# A nanobody against a Phyllobacteriaceae plasmid stabilization protein

The surface this nanobody covers combines an N-terminal strand with the faces of neighbouring helices, where hydrophobic side chains lie among polar and charged ones. The target is a plasmid stabilization protein from Phyllobacteriaceae, possibly a single domain of it. Every structure here is computed, and every verdict on binding rests on prediction rather than measurement.

Target sequence: MLVVTPRAARDLDDIHSYIAHDDPSAANDVMRRLVKALKMIAERPAIGRQGATGARRHEWSVPGLPYLIPYRVEAERVIILRVFHTARLRPLDWS

Starting nanobody: EVQLVESGGGLVQAGGSLRLSCVASGITISSRYAAWYRQPPGNERDWVATIIGSYTDYADSVKGRFTVSRDNAKNTLYLQMNSLEPEDTATYYCWDNNNQIWGQGTLVTVSS

Modelled complex:
Amino acid sequence: MLVVTPRAARDLDDIHSYIAHDDPSAANDVMRRLVKALKMIAERPAIGRQGATGARRHEWSVPGLPYLIPYRVEAERVIILRVFHTARLRPLDWS
Amino acid sequence: EVQLVESGGGLVQAGGSLRLSCVASGITISSRYAAWYRQPPGNERDWVATIIGSYTDYADSVKGRFTVSRDNAKNTLYLQMNSLEPEDTATYYCWDNNNQIWGQGTLVTVSS
Repeated sequence: MLVVTPRAARDLDDIHSYIAHDDPSAANDVMRRLVKALKMIAERPAIGRQGATGARRHEWSVPGLPYLIPYRVEAERVIILRVFHTARLRPLDWS
Repeated sequence: EVQLVESGGGLVQAGGSLRLSCVASGITISSRYAAWYRQPPGNERDWVATIIGSYTDYADSVKGRFTVSRDNAKNTLYLQMNSLEPEDTATYYCWDNNNQIWGQGTLVTVSS
């Protein structure tokens, strides 16, 4: 089960709005690819690299896009914490 | 508690239009990951449209005819359905990703 936190949903909206200012078609394409990545993580949560802070925290670098998706794996669900641009400083705690 | 209530369904002739509403209570829908689904008689639920912030995406069968939107002041998600076809006949459901909840559904019947 895929859960997108309110903060992660805001990250997605911000990414879309930023790109759409200059290129609405590109913004839609990036969002489609990010949403596809979220669905893939939910289906196969073990594909992401485990974070330094624990076994239940993972991250996935989106192929071909400069975005990192930190997430947490629970017994019945995958929780998307953020969607970061990879050039930004990474917070020490995603939650 | 979180609830979603759909309304706006009914009987319409082919080529007509309807606007469905989904009113949320107990949550704010502004940046939420939400969707519309539909269940044709005797079939499984099919994805129709997704909205995340200002981003929208649609199933191929409804592109160009259906538009999802929201009104944050009313905490309401909309589905504008134009150029309706008999194949659009279904119960339409609003879905919220964060709480994993469905509304009760609203029936749309499109007659030829």

Numbering is sequential along each chain, not by an antibody scheme. Initially, the binder's CDR2 meets the helices through Ile52, Ser54 and Tyr55, while Tyr33 in CDR1 and Asn97 and Gln100 in CDR3 meet the strand. All mutations are in the binder. Each trial is compared with the parent, the best design so far, and its mutations are kept only if it outperforms that parent.

## Trial 1

The mutations are Ser31 to Met in CDR1 and Asp57 to Glu in CDR2. Ser31 grazes target Asp13, and Asp57 grazes target Arg32. The modelled interface improves, and this variant becomes the parent. Binder Met31 has no steady contact, while Glu57 brushes target Arg32 and Val35. Binder Arg32 gains contact with target Arg10 and a salt bridge to target Asp13, which may explain the benefit.

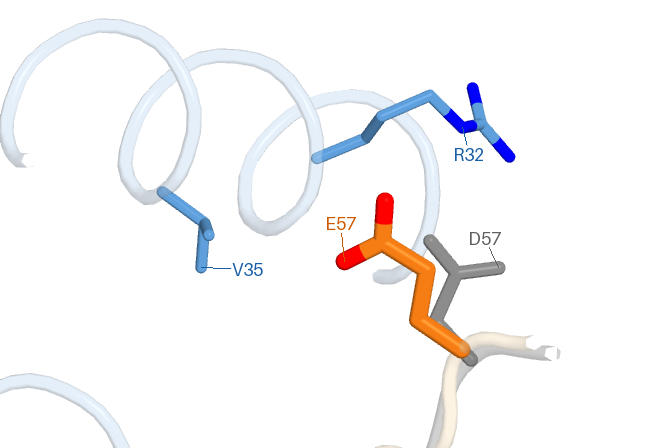
Asp57 to Glu near target Arg32 and Val35, with the old side chain gray, the new one orange and target residues blue. In every panel, a dashed line is a polar contact in that particular model; the text counts only contacts that most of the models share.

## Trial 2

Tyr55 to Glu is paired with Asn98 to Val. Tyr55 lies against target His16, Asn28 and Met31, and Asn98 against target Pro6. The variant underperforms badly in silico and cannot be placed reliably. Trading a broad aromatic ring for a carboxylate plausibly costs helix packing, although Val98 may contribute.

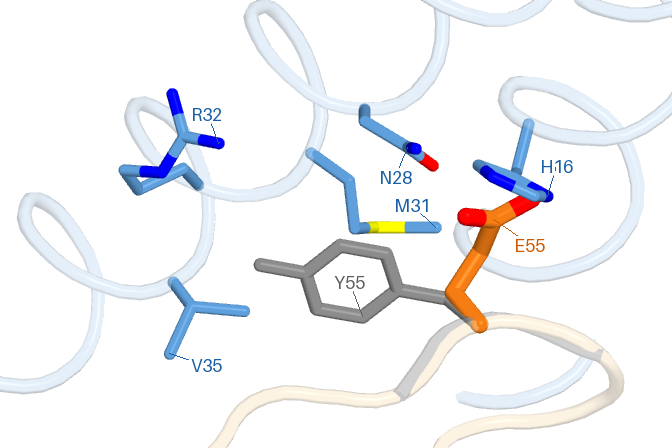
Tyr55 to Glu, overlaid on the parent's pose near target His16, Asn28 and Met31.

## Trial 3

CDR3 receives Asn97 to Trp and Asn98 to Ile. Asn97 hydrogen-bonds to the backbone of target Leu2 and Val4, while Asn98 rests on target Pro6. The modelled interface deteriorates sharply, leaving no dependable pose. Larger hydrophobic residues may crowd the strand and disrupt those bonds.

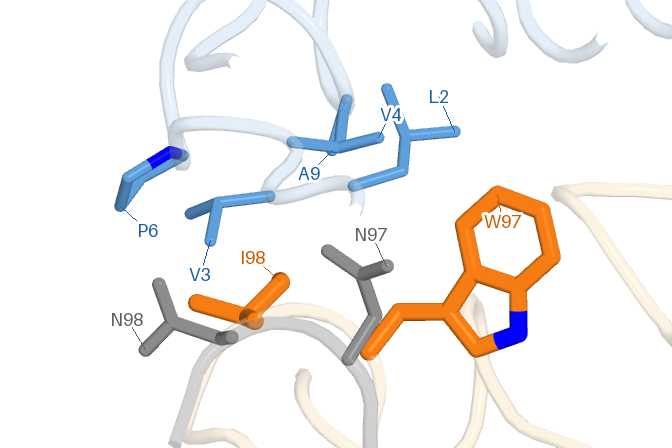
Asn97 to Trp and Asn98 to Ile beside target Leu2, Val4 and Pro6.

## Trial 4

This trial combines Gly53 to Phe with Tyr55 to Phe. Gly53 skims target Asp13, and Tyr55 covers target His16, Asn28 and Met31. In silico, the variant underperforms by a wide margin, and its placement is uncertain. A ring may not fit where glycine approaches the helix, but the lost tyrosine hydroxyl could also matter.

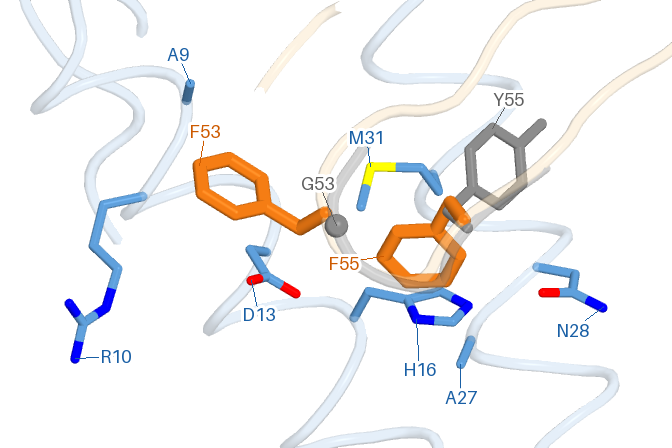
Gly53 to Phe and Tyr55 to Phe, overlaid on the parent's pose near target Asp13, His16 and Met31.

## Trial 5

The binder takes Arg32 to Trp, Glu57 to Ile and Gln100 to Ile. Its Arg32 pairs with target Asp13 and touches Ala9 and the like-charged Arg10. Glu57 grazes target Arg32 and Val35, and Gln100 contacts target Met1 and Val3 while hydrogen-bonding to the Leu2 backbone. The modelled interface deteriorates severely, with no credible pose. The added hydrophobic surface probably cannot replace the polar interactions.

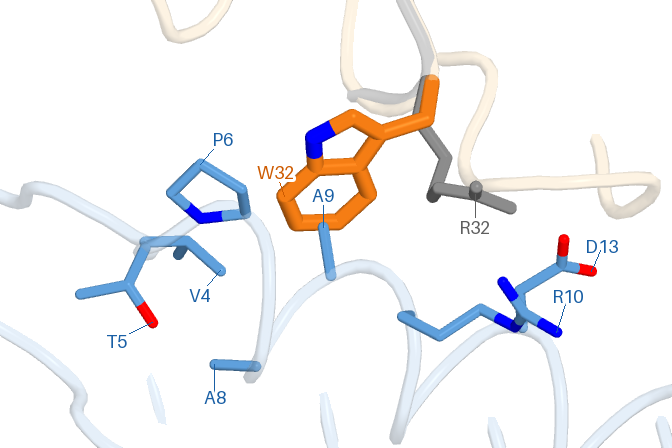
Binder Arg32 to Trp, overlaid on the parent's pose near target Ala9, Arg10 and Asp13.

## Trial 6

Binder Arg32 to Glu accompanies Tyr55 to Leu. The arginine forms the salt bridge to target Asp13, and the tyrosine spans target His16, Asn28 and Met31. The variant falls far behind in silico and has no reliable placement. Glutamate could repel Asp13, and leucine lacks the ring's flat packing face.

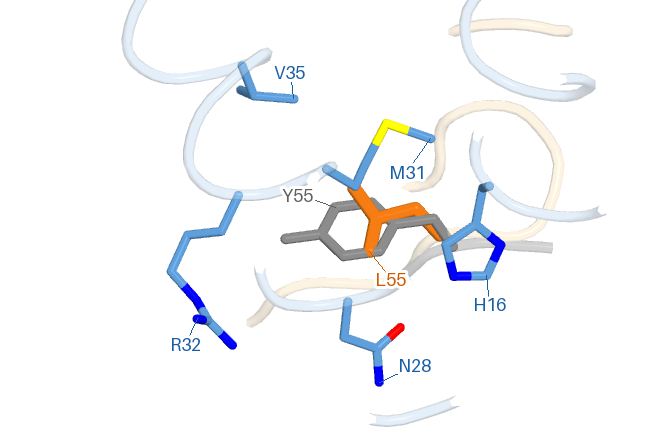
Tyr55 to Leu, overlaid on the parent's pose near target His16, Asn28 and Met31.

## Trial 7

The mutations are binder Met31 to Asn and Asn98 to Ala. The methionine has no steady partner, while Asn98 touches target Pro6. This variant outperforms the parent in silico and replaces it. Asn31 now contacts target Asp13, Ala98 keeps Pro6, and Tyr55 extends to target Arg32. Binder Arg32 withdraws from target Ala9 and Arg10, so relief of like-charge repulsion may help, though neither mutation can be credited alone.

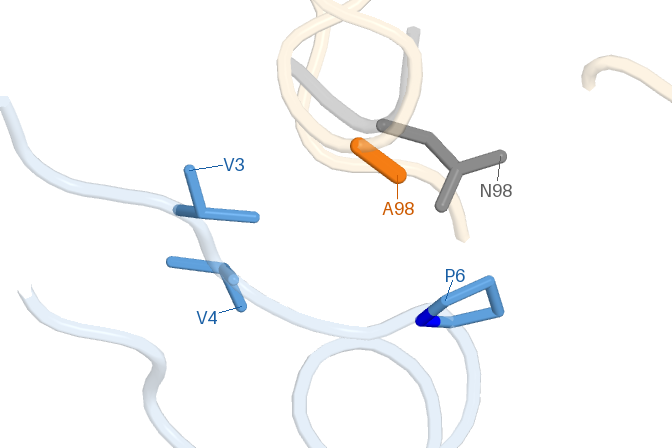
Asn98 to Ala beside target Val3, Val4 and Pro6.

## Trial 8

Binder Arg32 to Ile, Tyr33 to Phe and Tyr55 to Gln are made together. The arginine now only brushes target Pro6 and Ala9, Tyr33 rests on target Val4, and Tyr55 covers target His16, Asn28, Met31 and Arg32. The modelled interface deteriorates greatly, and no pose is trustworthy. Altering the two tyrosines seems the likelier cost, given their closer packing.

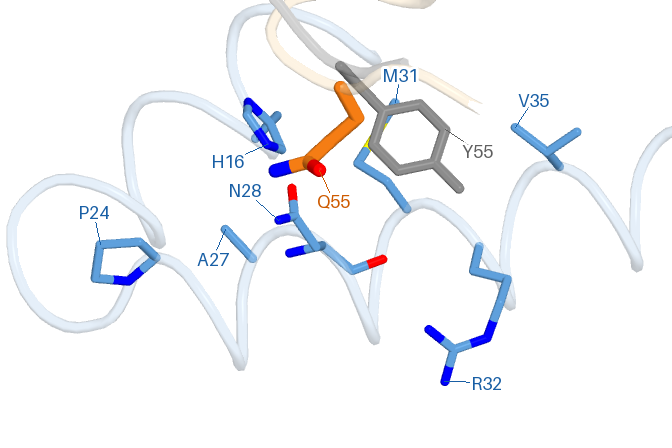
Tyr55 to Gln, overlaid on the parent's pose near target His16, Asn28, Met31 and Arg32.

## Trial 9

CDR2 receives Ser54 to Thr and Glu57 to Trp. Ser54 hydrogen-bonds to target His16, and Glu57 lightly touches target Arg32, Val35 and Lys39. The variant underperforms heavily in silico, without a settled pose. Threonine's methyl group may disturb the hydrogen bond, while tryptophan removes a negative charge from a basic neighbourhood.

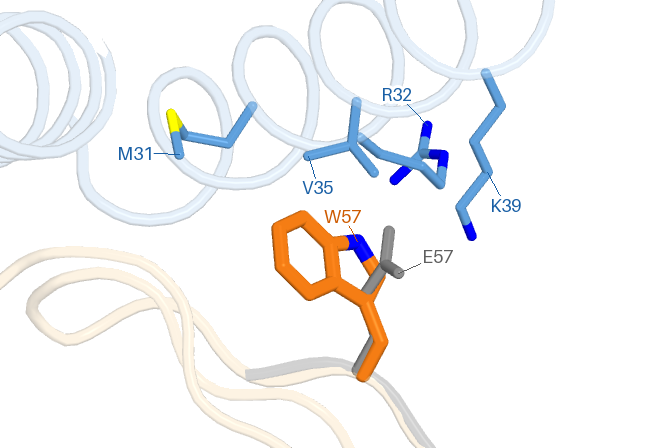
Glu57 to Trp, overlaid on the parent's pose near target Arg32, Val35 and Lys39.

## Trial 10

Ile52 to Val is combined with Asn97 to Ser. Ile52 sits against target Leu12 and Met31, and Asn97 bonds to the backbone of target Leu2 and Val4. The modelled interface improves, giving a new parent. Val52 contacts target Ala9 and Leu12, and Ser97 preserves the hydrogen bonds. Tyr33 gains target Leu2 and Val35, although Asn31 loosens from target Asp13. The smaller side chains may together let Tyr33 settle closer.

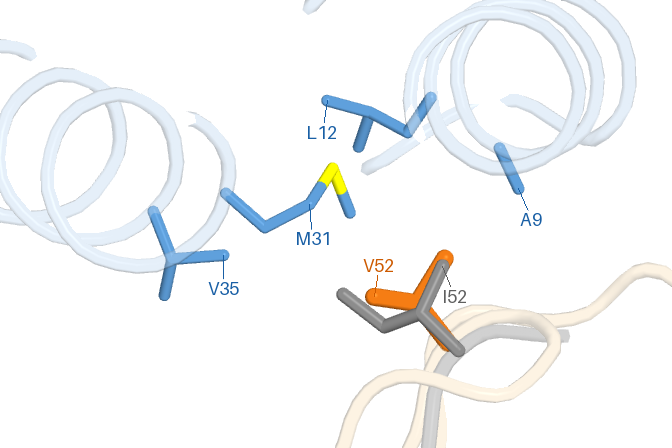
Ile52 to Val among target Ala9, Leu12, Met31 and Val35.

## Trial 11

The mutations are Asn31 to Ser and Gly53 to Ala. Both original residues graze target Asp13, and Asn31 also skims target Pro6 and Ala9. The variant underperforms in silico. Ser31 hydrogen-bonds to Asp13 and Ala53 presses against target Asp13 and His16, but Val52 loses Ala9 and Tyr55 loses His16. The added methyl group may shift CDR2, so that new contacts displace more useful ones.

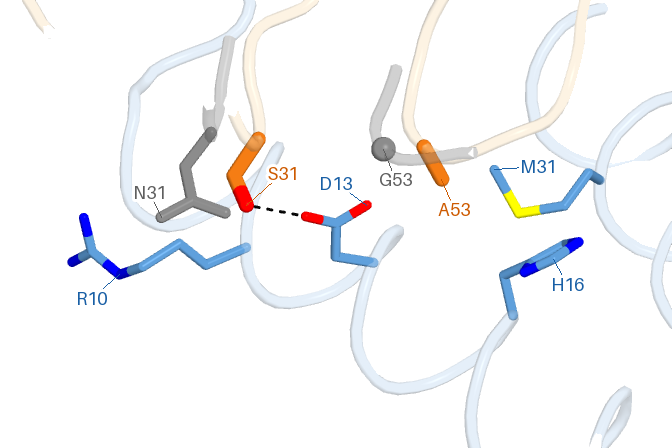
Asn31 to Ser and Gly53 to Ala near target Arg10, Asp13 and His16.

## Trial 12

Tyr33 to Arg is paired with Trp95 to Phe. Tyr33 lies against target Leu2, Val4 and Val35, while Trp95 just reaches Leu2. A steep deterioration of the modelled interface follows, and the pose is unresolved. Arginine's charge is probably ill suited to this hydrophobic patch, though Phe95 could share the blame.

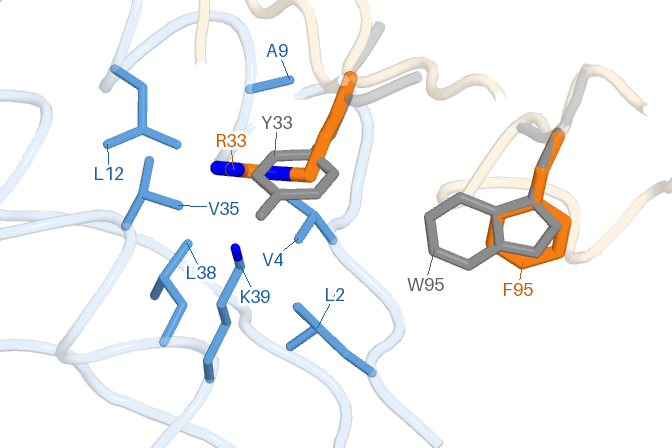
Tyr33 to Arg and Trp95 to Phe, overlaid on the parent's pose near target Leu2, Val4 and Val35.

## Trial 13

This trial makes Gly53 to Leu and Tyr55 to Met. Gly53 brushes target Asp13, and Tyr55 spans target His16, Asn28, Met31, Arg32 and Val35. The variant underperforms drastically in silico and lacks a dependable pose. Leucine may crowd the helix, and flexible methionine may not reproduce the ring's packing.

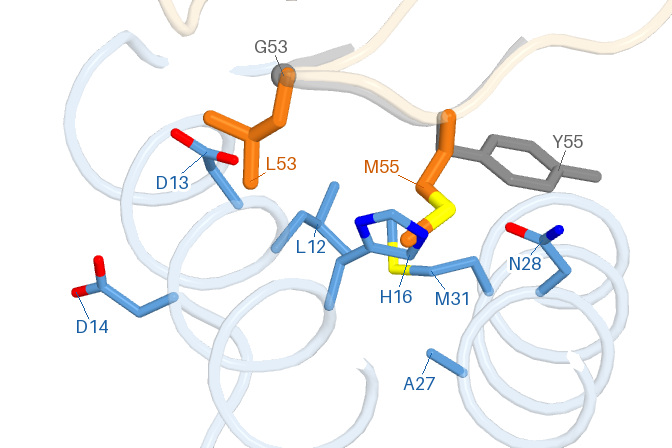
Gly53 to Leu and Tyr55 to Met, overlaid on the parent's pose near target Asp13, His16 and Met31.

## Trial 14

The mutations are Asn31 to Gln, Tyr33 to Arg and Ser97 to Trp. Asn31 grazes target Pro6, Ala9 and Asp13, Tyr33 covers target Leu2, Val4 and Val35, and Ser97 bonds to the strand backbone. The modelled interface deteriorates markedly, with no convincing placement. Arg33 and Trp97 have each appeared in an earlier losing variant, suggesting that charge and bulk are unwelcome at these respective positions.

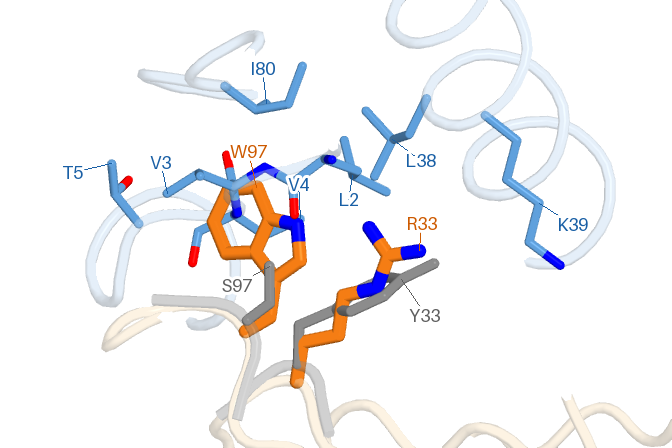
Tyr33 to Arg and Ser97 to Trp, overlaid on the parent's pose near target Leu2, Val4 and Leu38.

## Trial 15

Binder Arg32 to Phe joins Tyr55 to Gln. The arginine skims target Pro6 and Ala9, whereas the tyrosine packs broadly across the helices. In silico, the variant underperforms severely and cannot be positioned with confidence. Gln55 is shared with trial 8, which points toward loss of the tyrosine without clearing Phe32.

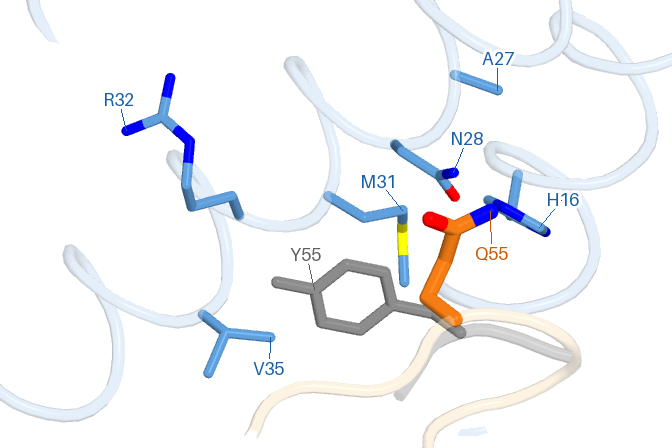
Tyr55 to Gln, overlaid on the parent's pose near target His16, Asn28, Met31 and Val35.

## Trial 16

Tyr55 to Phe is combined with Ser97 to Asn. Tyr55 contacts target His16, Asn28, Met31, Arg32 and Val35, and Ser97 bonds to the backbone of target Leu2 and Val4. The modelled interface deteriorates sharply, and no reliable pose emerges. Because earlier parents accommodate Asn97, suspicion falls on the missing hydroxyl at position 55. The contacts do not explain why it would matter.

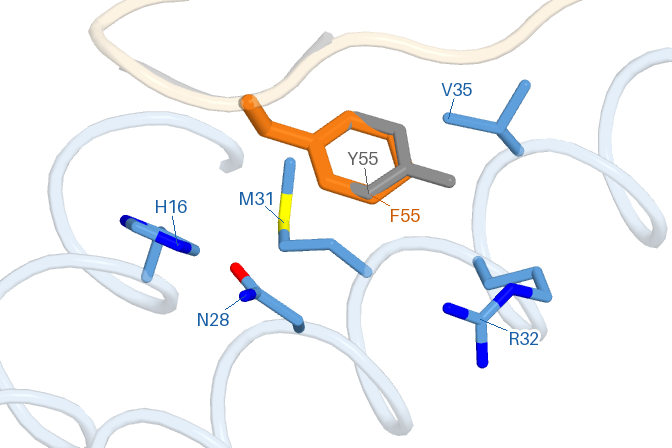
Tyr55 to Phe beside target His16, Asn28, Met31, Arg32 and Val35.

## Trial 17

The binder takes Arg32 to Gln, Gly53 to Asn and Ser97 to Arg. Its Arg32 grazes target Pro6 and Ala9, Gly53 grazes target Asp13, and Ser97 bonds to the strand backbone. The variant underperforms greatly in silico and adopts a different pose. Gln32 brushes target Met1 and Leu2, Asn53 hydrogen-bonds to Asp13, and Arg97 rests on Met1. Losing the backbone bonds at position 97 may release the original arrangement.

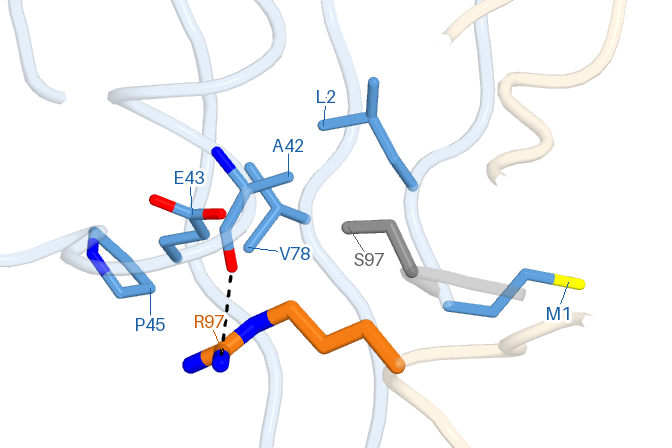
Ser97 to Arg near target Met1 and Leu2, with the parent overlaid on the variant's pose.

## Trial 18

CDR1 receives Ser30 to Arg, Arg32 to Asn and Ala34 to Met. Ser30 and Ala34 have no steady partners, and binder Arg32 lightly touches target Pro6 and Ala9. The modelled interface improves, and the mutations are kept. Arg30 and Met34 make no steady contact either, and Asn32 retains the same light touch. The backbone of Ser54 gains a hydrogen bond to target Asp13, suggesting an indirect effect on loop position that cannot be assigned to one mutation.

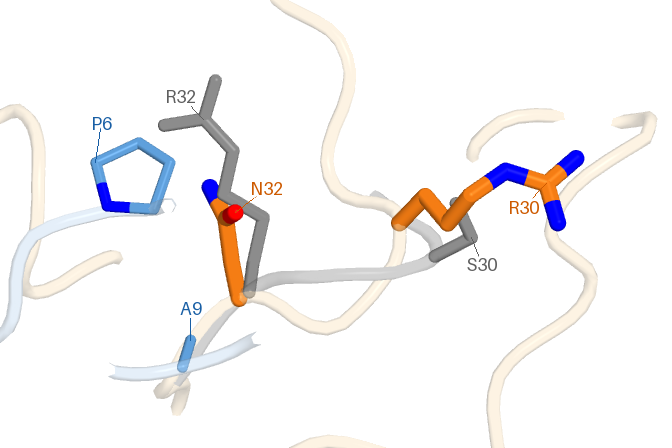
Binder Ser30 to Arg and Arg32 to Asn, with target Pro6 and Ala9.

## The resulting design

The variant from trial 18 is the best overall. It far outperforms the starting nanobody in silico, with a confidently predicted interface. It carries Ser30 to Arg, Ser31 to Asn, Arg32 to Asn, Ala34 to Met, Ile52 to Val, Asp57 to Glu, Asn97 to Ser and Asn98 to Ala.

Final nanobody: EVQLVESGGGLVQAGGSLRLSCVASGITIRNNYMAWYRQPPGNERDWVATIVGSYTEYADSVKGRFTVSRDNAKNTLYLQMNSLEPEDTATYYCWDSANQIWGQGTLVTVSS

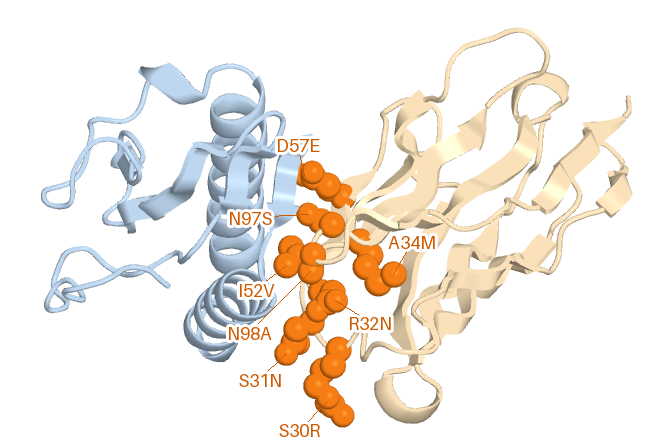
The final complex, with the target pale blue, the binder pale orange and side chains that differ from the start as orange spheres.

## What the predictions favor

The predictions favor tyrosine at binder positions 33 and 55. Tyr33 covers the hydrophobic patch of target Leu2, Val4, Val35 and Leu38, while Tyr55 spans target His16, Asn28, Met31, Arg32 and Val35. Every variant replacing either fares far worse, even with phenylalanine, although each also carries other mutations.

Around these rings, compact residues are preferred. On the helices, binder Val52 fits target Ala9 and Leu12, Gly53 leaves room, and Asn31 and the Ser54 backbone engage target Asp13. Binder Glu57 supplies a salt bridge to target Lys39. Along the strand, a small polar residue such as Ser97 bonds to the backbone of target Leu2 and Val4, and Ala98 meets target Pro6. Binder Gln100 contacts target Met1 and Val3 and bonds to the Leu2 backbone.

The computed results argue against any side chain at binder position 53, bulk at 97, positive charge at 33 and hydrophobic replacements at 57. Since all mutations are tested in combination, these preferences remain inferences.